# Minibinder variants against an Algoriphagus DUF4174 domain-containing protein

Target sequence: MKAFVLLIYLFIMVPDPAKTIEDYKWEKRIVITNFDNEKLDAFLEGKERSIEERKLLFVEFEHDEYIRNTLQDEIDPAGFLETVTQKSPTAEWVLIGLDGGVKASGKRKDFSLDAIFHLIDQMPMRQSEIDHPNSL

Starting binder sequence: MTERERELAKLEEPLRYFAYHLIDKGPREDAELAARFFRYPSAEEFLEALSEEDRERFKRLFEAFWAAGN

In silico complex, binder last:
């Protein structure tokens, strides 16, 4: 009896599987960063509503090392990092659209959250979201 | 419906915004098709209610919409 109760307890504690970029397709736009000695929080401060409105997930790397993501999901970091590093040898960030495709990329000096917001706001799905804010 | 179409039906929020896009910006016949989306409690029931011809047209429009840079 006690061993059976332990097995039930272990089933209840099974964690969700680690997420990949594919798991966010159609649900989140993703910004992946891989900066040197610079924390993502400095860029996000004061923009929480703008980020939420655009369904943005940020996945932070530093010097090729996974740090965190802004949903605090369990993710598999390898595919997220590879998306940045395979884009070019010098890319330090990418934007992934709802379709899972890379829409923009660049170096740290070119990283602007306001420019990313502007680019997203020109996407057809984003325009429908703006025009129908209470569609839930 | 095919298995691919059942997987499409799981995309409730994207399909709802796409239906609005067709209503707002599409030609009259596409807008009329999209307006039917809101007559059903789910995307699956909407897609099941369509003729095969209309379902294929809706799917082609959705695929073209995503190819436009989303």

All structures, and the effect of every replacement, were inferred from computational predictions rather than measured.

## Helix 1 at the target's His132 loop

The first step made p.Tyr20Arg in the starting binder and was predicted to be very harmful. Tyr20, in binder helix 1, had rested against target His132 and Ser135, whereas the arginine variant could not be placed reliably on the target. A flexible, charged chain may have been a poor substitute for the ring's packing surface. The starting design remained the template, meaning the best design so far and the basis for the next step.

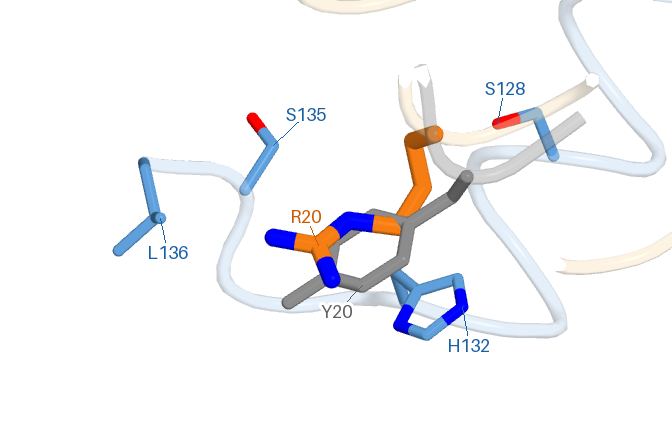
Binder p.Tyr20Arg, with the old side chain in gray, the new one in orange, and target Ser128, His132, Ser135 and Leu136 in blue. Throughout, dashed lines are the polar contacts of just the one model drawn; only those that persist from model to model count as bonds in the text.

At the same position, p.Tyr20Asp was predicted to destabilize the complex severely. Again, no dependable binding arrangement emerged. Since both charges fared badly, the loss of packing against target His132 seemed a likelier cause than the sign of the charge.

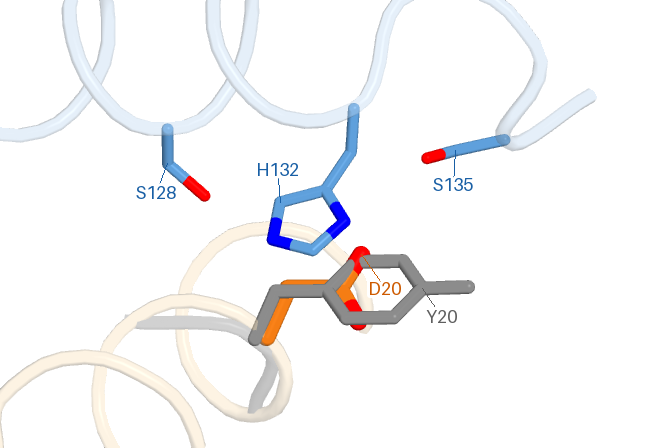
The p.Tyr20Asp variant laid onto the template's pose, near target Ser128, His132 and Ser135.

## The binder's C-terminal end

Predicted affinity was lower with p.Asn70Asp. The binder's terminal Asn70 had lain against target Pro124 and Met125 and hydrogen-bonded to the backbones of Leu98 and Met125. Aspartate formed a salt bridge with target Arg29 and backbone bonds with Leu98 and Asp99, but gave up the Pro124 contact and the bond to Met125. The new charge pair apparently did not repay those losses.

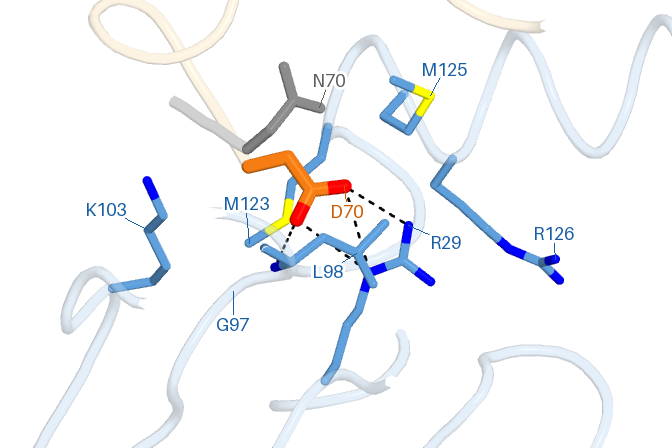
Binder p.Asn70Asp among target Arg29, Leu98, Met123 and Met125.

In helix 4, p.Trp66Phe was predicted to improve binding greatly. Tryptophan had touched target Trp26, Leu98, Asp99 and Met125, and phenylalanine kept all but Leu98. Binder Asn70 lost its backbone bond with target Leu98, while binder Lys10 gained a hydrogen bond to the backbone of target Asp23 and a contact with Glu27. The smaller ring may have let both helices settle more comfortably. This variant became the template.

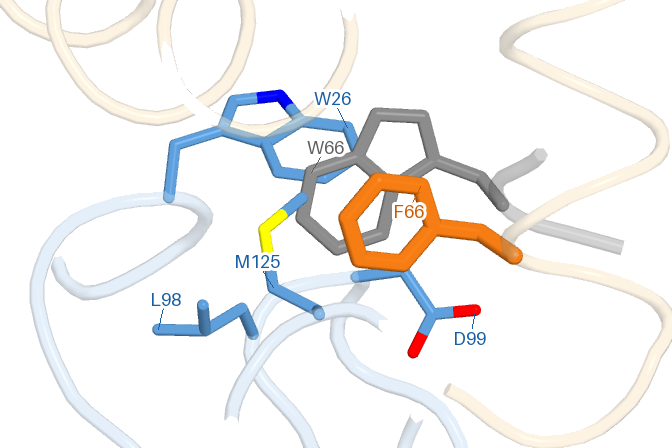
Binder p.Trp66Phe beside target Trp26, Leu98, Asp99 and Met125.

## Around the target's Pro124–His132 segment

The replacement p.Tyr20Leu was predicted to be harmless, though it offered no gain and was not kept. Leucine met target His132 as tyrosine had, suggesting that nonpolar bulk sufficed here without a ring or hydroxyl.

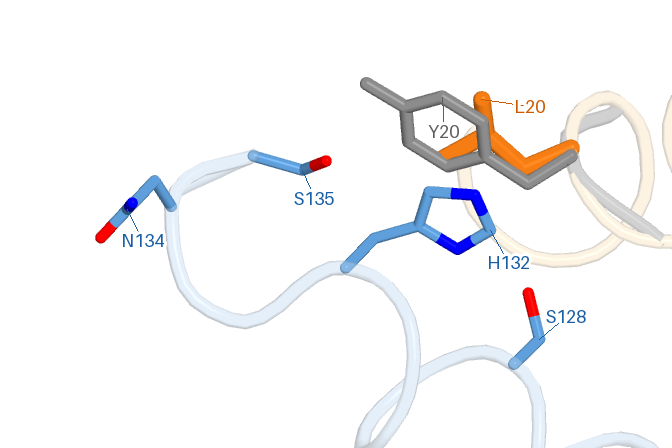
Binder p.Tyr20Leu near target Ser128, His132, Asn134 and Ser135.

Next, p.Asn70Ile was predicted to impair binding severely. Asparagine had contacted target Pro124 and Met125, and without it the model found no convincing placement for the binder. An isoleucine side chain cannot hydrogen-bond, so losing the bond to the target's Met125 backbone was a plausible cause.

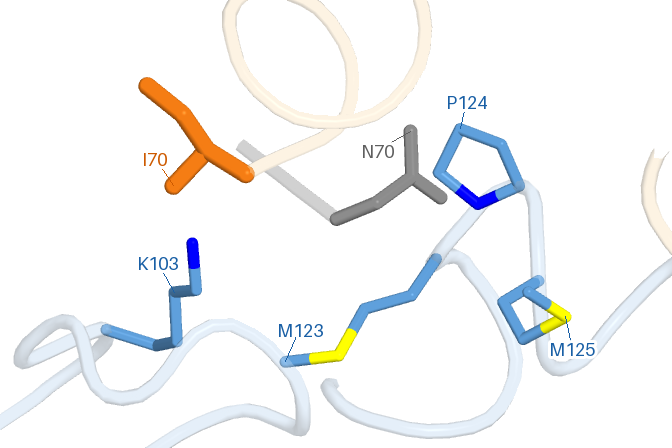
Binder p.Asn70Ile with target Lys103, Met123, Pro124 and Met125.

With p.Tyr20Asn, predicted affinity was much lower. Asparagine did not hold the contact with target His132, and the binder shifted. Binder Pro14 and Tyr17 picked up contacts with target Met125 and Pro124, respectively, but Tyr17 lost its backbone bond to target Ser128 and its packing with Glu129. The salt bridge from binder Glu13 to target Lys55 also broke. Even without a charge, a polar residue seemed unable to anchor this part of helix 1.

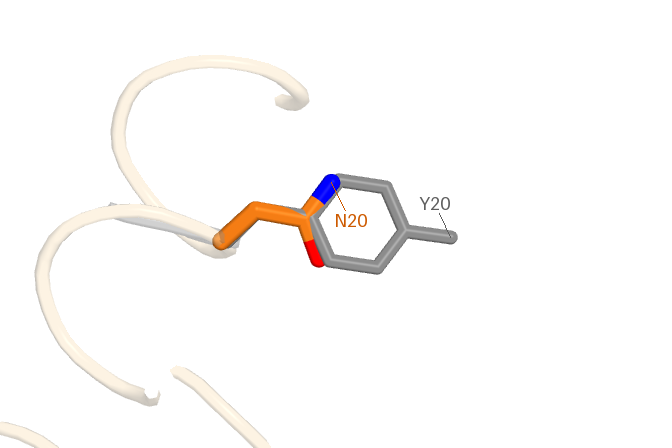
Binder p.Tyr20Asn, with the old binder laid onto the new pose and no target residue near enough to draw.

One helical turn away, p.Tyr17Phe left predicted affinity essentially unchanged. Phenylalanine retained the backbone bond to target Ser128 and the packing with Ser128, Glu129 and His132, while exchanging Met125 for Ser135 and Leu136. Binder Arg16 and Tyr20 gained hydrogen bonds to target Ser135. The hydroxyl at position 17 thus looked dispensable, but the template kept tyrosine.

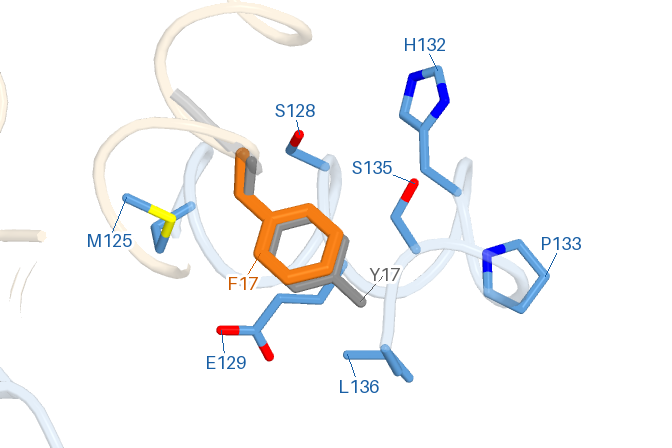
Binder p.Tyr17Phe among target Met125, Ser128, Glu129, His132, Ser135 and Leu136.

On helix 4, p.Phe65Ala was predicted to be highly harmful. The ring had covered target Pro124 and Met125, whereas alanine made no lasting contact. Binder Pro14 reached target Met125, but binder Tyr17 left target His132, and binder Glu13 came close to the similarly charged target Glu129. A methyl group was probably too small to cover this nonpolar patch.

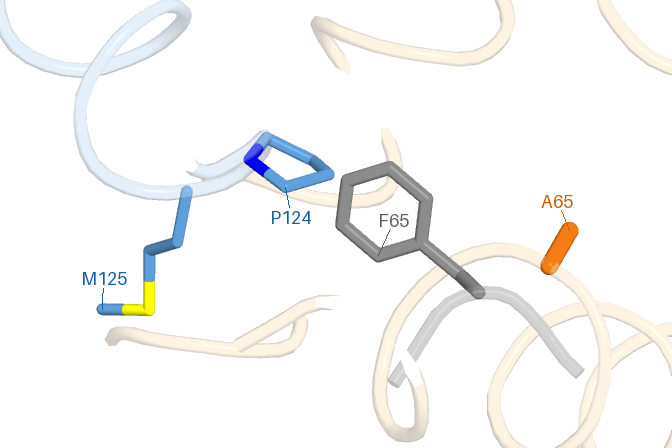
Binder p.Phe65Ala opposite target Pro124 and Met125.

The neighboring replacement, p.Phe66Tyr, was predicted to destabilize the complex strongly. Tyrosine still touched target Trp26 and Asp99 but lost Met125. Binder Asn70 regained its backbone bond with target Leu98, and binder Tyr17 parted from target His132. The added hydroxyl may have been hard to accommodate, displacing the ring from the methionine.

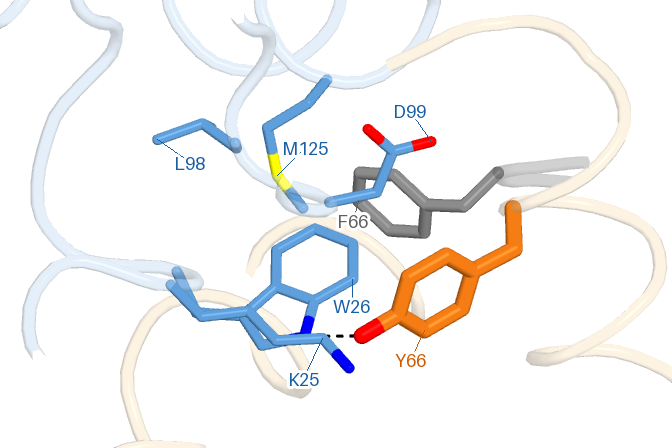
Binder p.Phe66Tyr beside target Trp26, Leu98, Asp99 and Met125.

Back in helix 1, p.Tyr17Leu was predicted to stabilize the complex. Leucine preserved the packing with target Met125, Ser128 and Glu129 and the backbone bond to Ser128, but no longer touched His132. Binder Arg16 now hydrogen-bonded to the backbone of that histidine and lay against target Asn134. The shorter side chain may have left room for the target loop to approach the arginine. Leu17 joined Phe66 in the template.

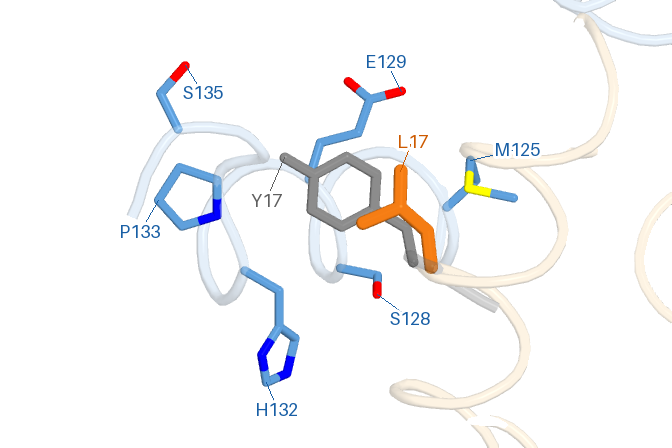
Binder p.Tyr17Leu among target Met125, Ser128, Glu129 and His132.

## The helix 4 patch and the binder's periphery

The step to p.Glu12Arg, in helix 1, was predicted to be neutral and was not carried forward. Neither side chain engaged the target consistently. The salt bridge between binder Glu13 and target Lys55 disappeared at no evident cost, which suggested that it was not essential.

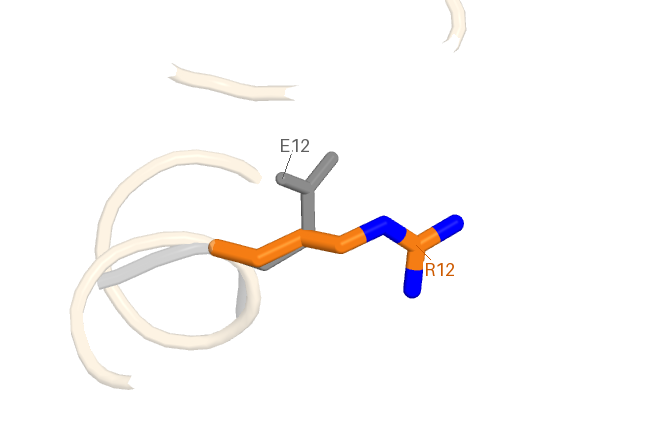
Binder p.Glu12Arg, with no target residue close enough to show.

Binding was predicted to be badly impaired by p.Phe65Gln. Although longer than alanine, glutamine likewise failed to maintain the ring's contacts with target Pro124 and Met125. Binder Arg16 lost its bond to target His132 and its packing with Asn134, and the backbone of binder Phe66 lost a bond to target Lys103. The backbone bond between binder Asn70 and target Leu98 returned. Together, the replacements at position 65 pointed to a need for both size and hydrophobicity.

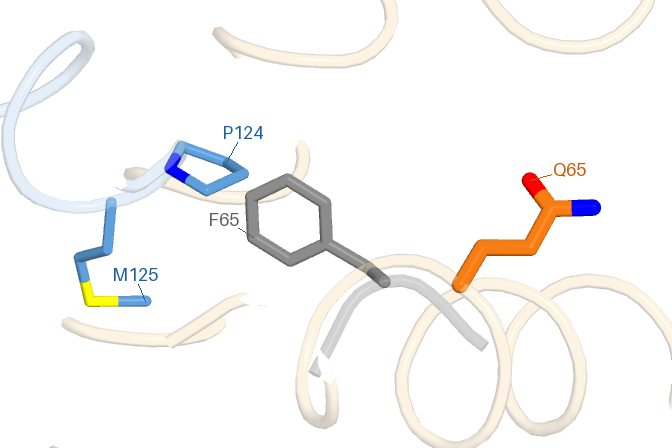
Binder p.Phe65Gln opposite target Pro124 and Met125.

Repeated on the template containing Leu17, p.Asn70Ile was again predicted to be very harmful. This time its contacts could be read: isoleucine lay against target Trp26, Leu98, Asp99 and Met125, and its backbone bonded to Arg29 and Leu98. Binder Lys25 and Ala68 also reached target Gln127 and Pro124, respectively. However, position 70 lost its contact with target Pro124 and its bond to the Met125 backbone, and binder Phe66 separated from target Met125 and Lys103. The disruption around the methionine apparently outweighed the added contacts.

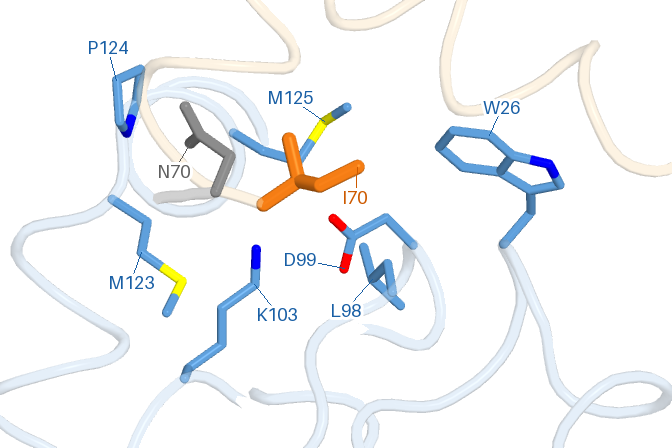
Binder p.Asn70Ile among target Trp26, Leu98, Asp99, Pro124 and Met125.

For p.Phe66Asp, predicted affinity was lower than the template's. Aspartate kept contact with target Trp26, lost Met125 and Lys103, and put a negative charge beside Asp99. Binder Asn70 gained contacts with target Trp26, Leu98 and Asp99. As with tyrosine, losing the methionine contact probably mattered, although the contacts did not explain why aspartate cost less than tyrosine had on the earlier template.

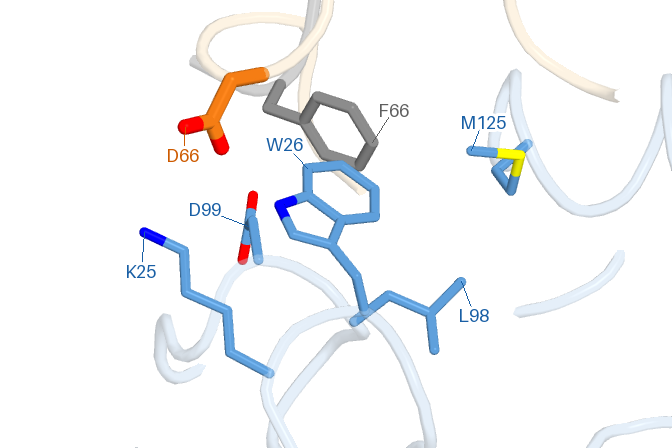
Binder p.Phe66Asp beside target Lys25, Trp26, Asp99 and Met125.

In helix 2, p.Glu32Arg was predicted to be harmless. Neither residue made a persistent contact with the target, consistent with the charge reversal having little effect. The template retained Glu32.

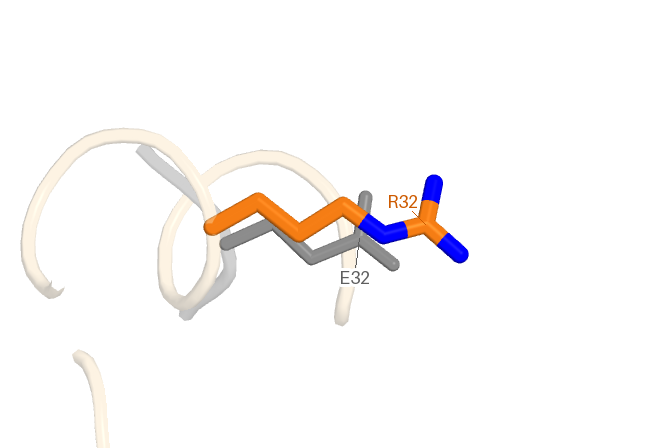
Binder p.Glu32Arg, with no target residue within drawing range.

In helix 1, p.Arg16His was predicted to impair binding. Arginine had hydrogen-bonded to the backbone of target His132 and had both bonded to and rested against Asn134. Histidine only touched target Ser135, probably because it lacked arginine's reach and array of hydrogen-bond donors. Arg16 stayed.

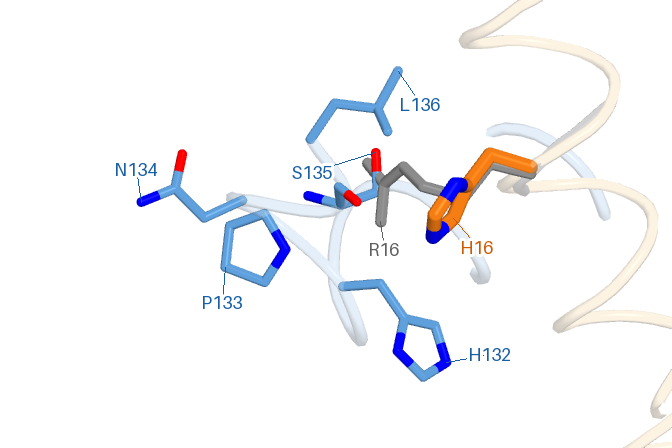
Binder p.Arg16His along target His132, Pro133, Asn134, Ser135 and Leu136.

## The interface as a whole

The best design in the series was p.Tyr17Leu + p.Trp66Phe, which had a confidently modelled interface and much higher predicted affinity than the starting binder.

Final binder sequence: MTERERELAKLEEPLRLFAYHLIDKGPREDAELAARFFRYPSAEEFLEALSEEDRERFKRLFEAFFAAGN

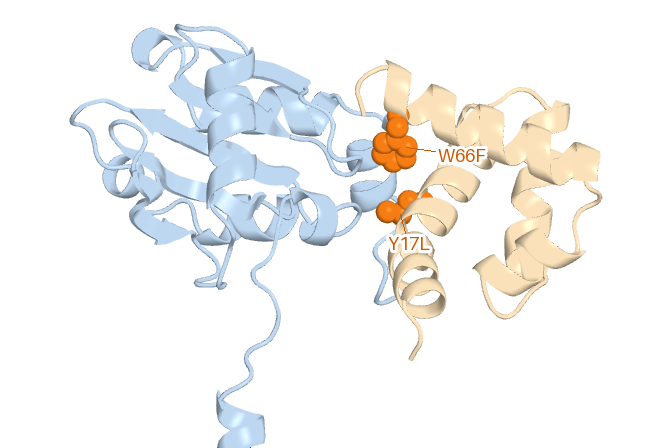
The whole final complex, with the target in pale blue, the binder in pale orange, and the side chains from p.Tyr17Leu + p.Trp66Phe as orange spheres.

The predictions favored a binder that gathered nonpolar side chains around target Met125 and Trp26. On helix 4, this meant Phe65 against target Pro124 and Met125, and Phe66 spanning target Trp26 and Met125. On helix 1, they preferred compact Leu17 against target Met125, Ser128 and Glu129, with tyrosine or leucine at position 20 against target His132. Binder Leu11, Pro14 and Phe62 also lined target Trp26 but were never varied. The favored polar residues bonded to the target's backbone: binder Arg16 at His132, and binder Asn70 at Met125.

The predictions disfavored charged or small polar residues at binder position 20, histidine at 16, alanine or glutamine at 65, a larger or more polar residue than phenylalanine at 66, and aspartate or isoleucine at 70. Charge reversals at the noncontacting positions 12 and 32 were tolerated. A backbone bond from the binder's terminus to target Leu98 recurred in poorer variants, so the predictions favored preserving the fit around target Pro124 and Met125 over adding contacts at the Leu98 loop.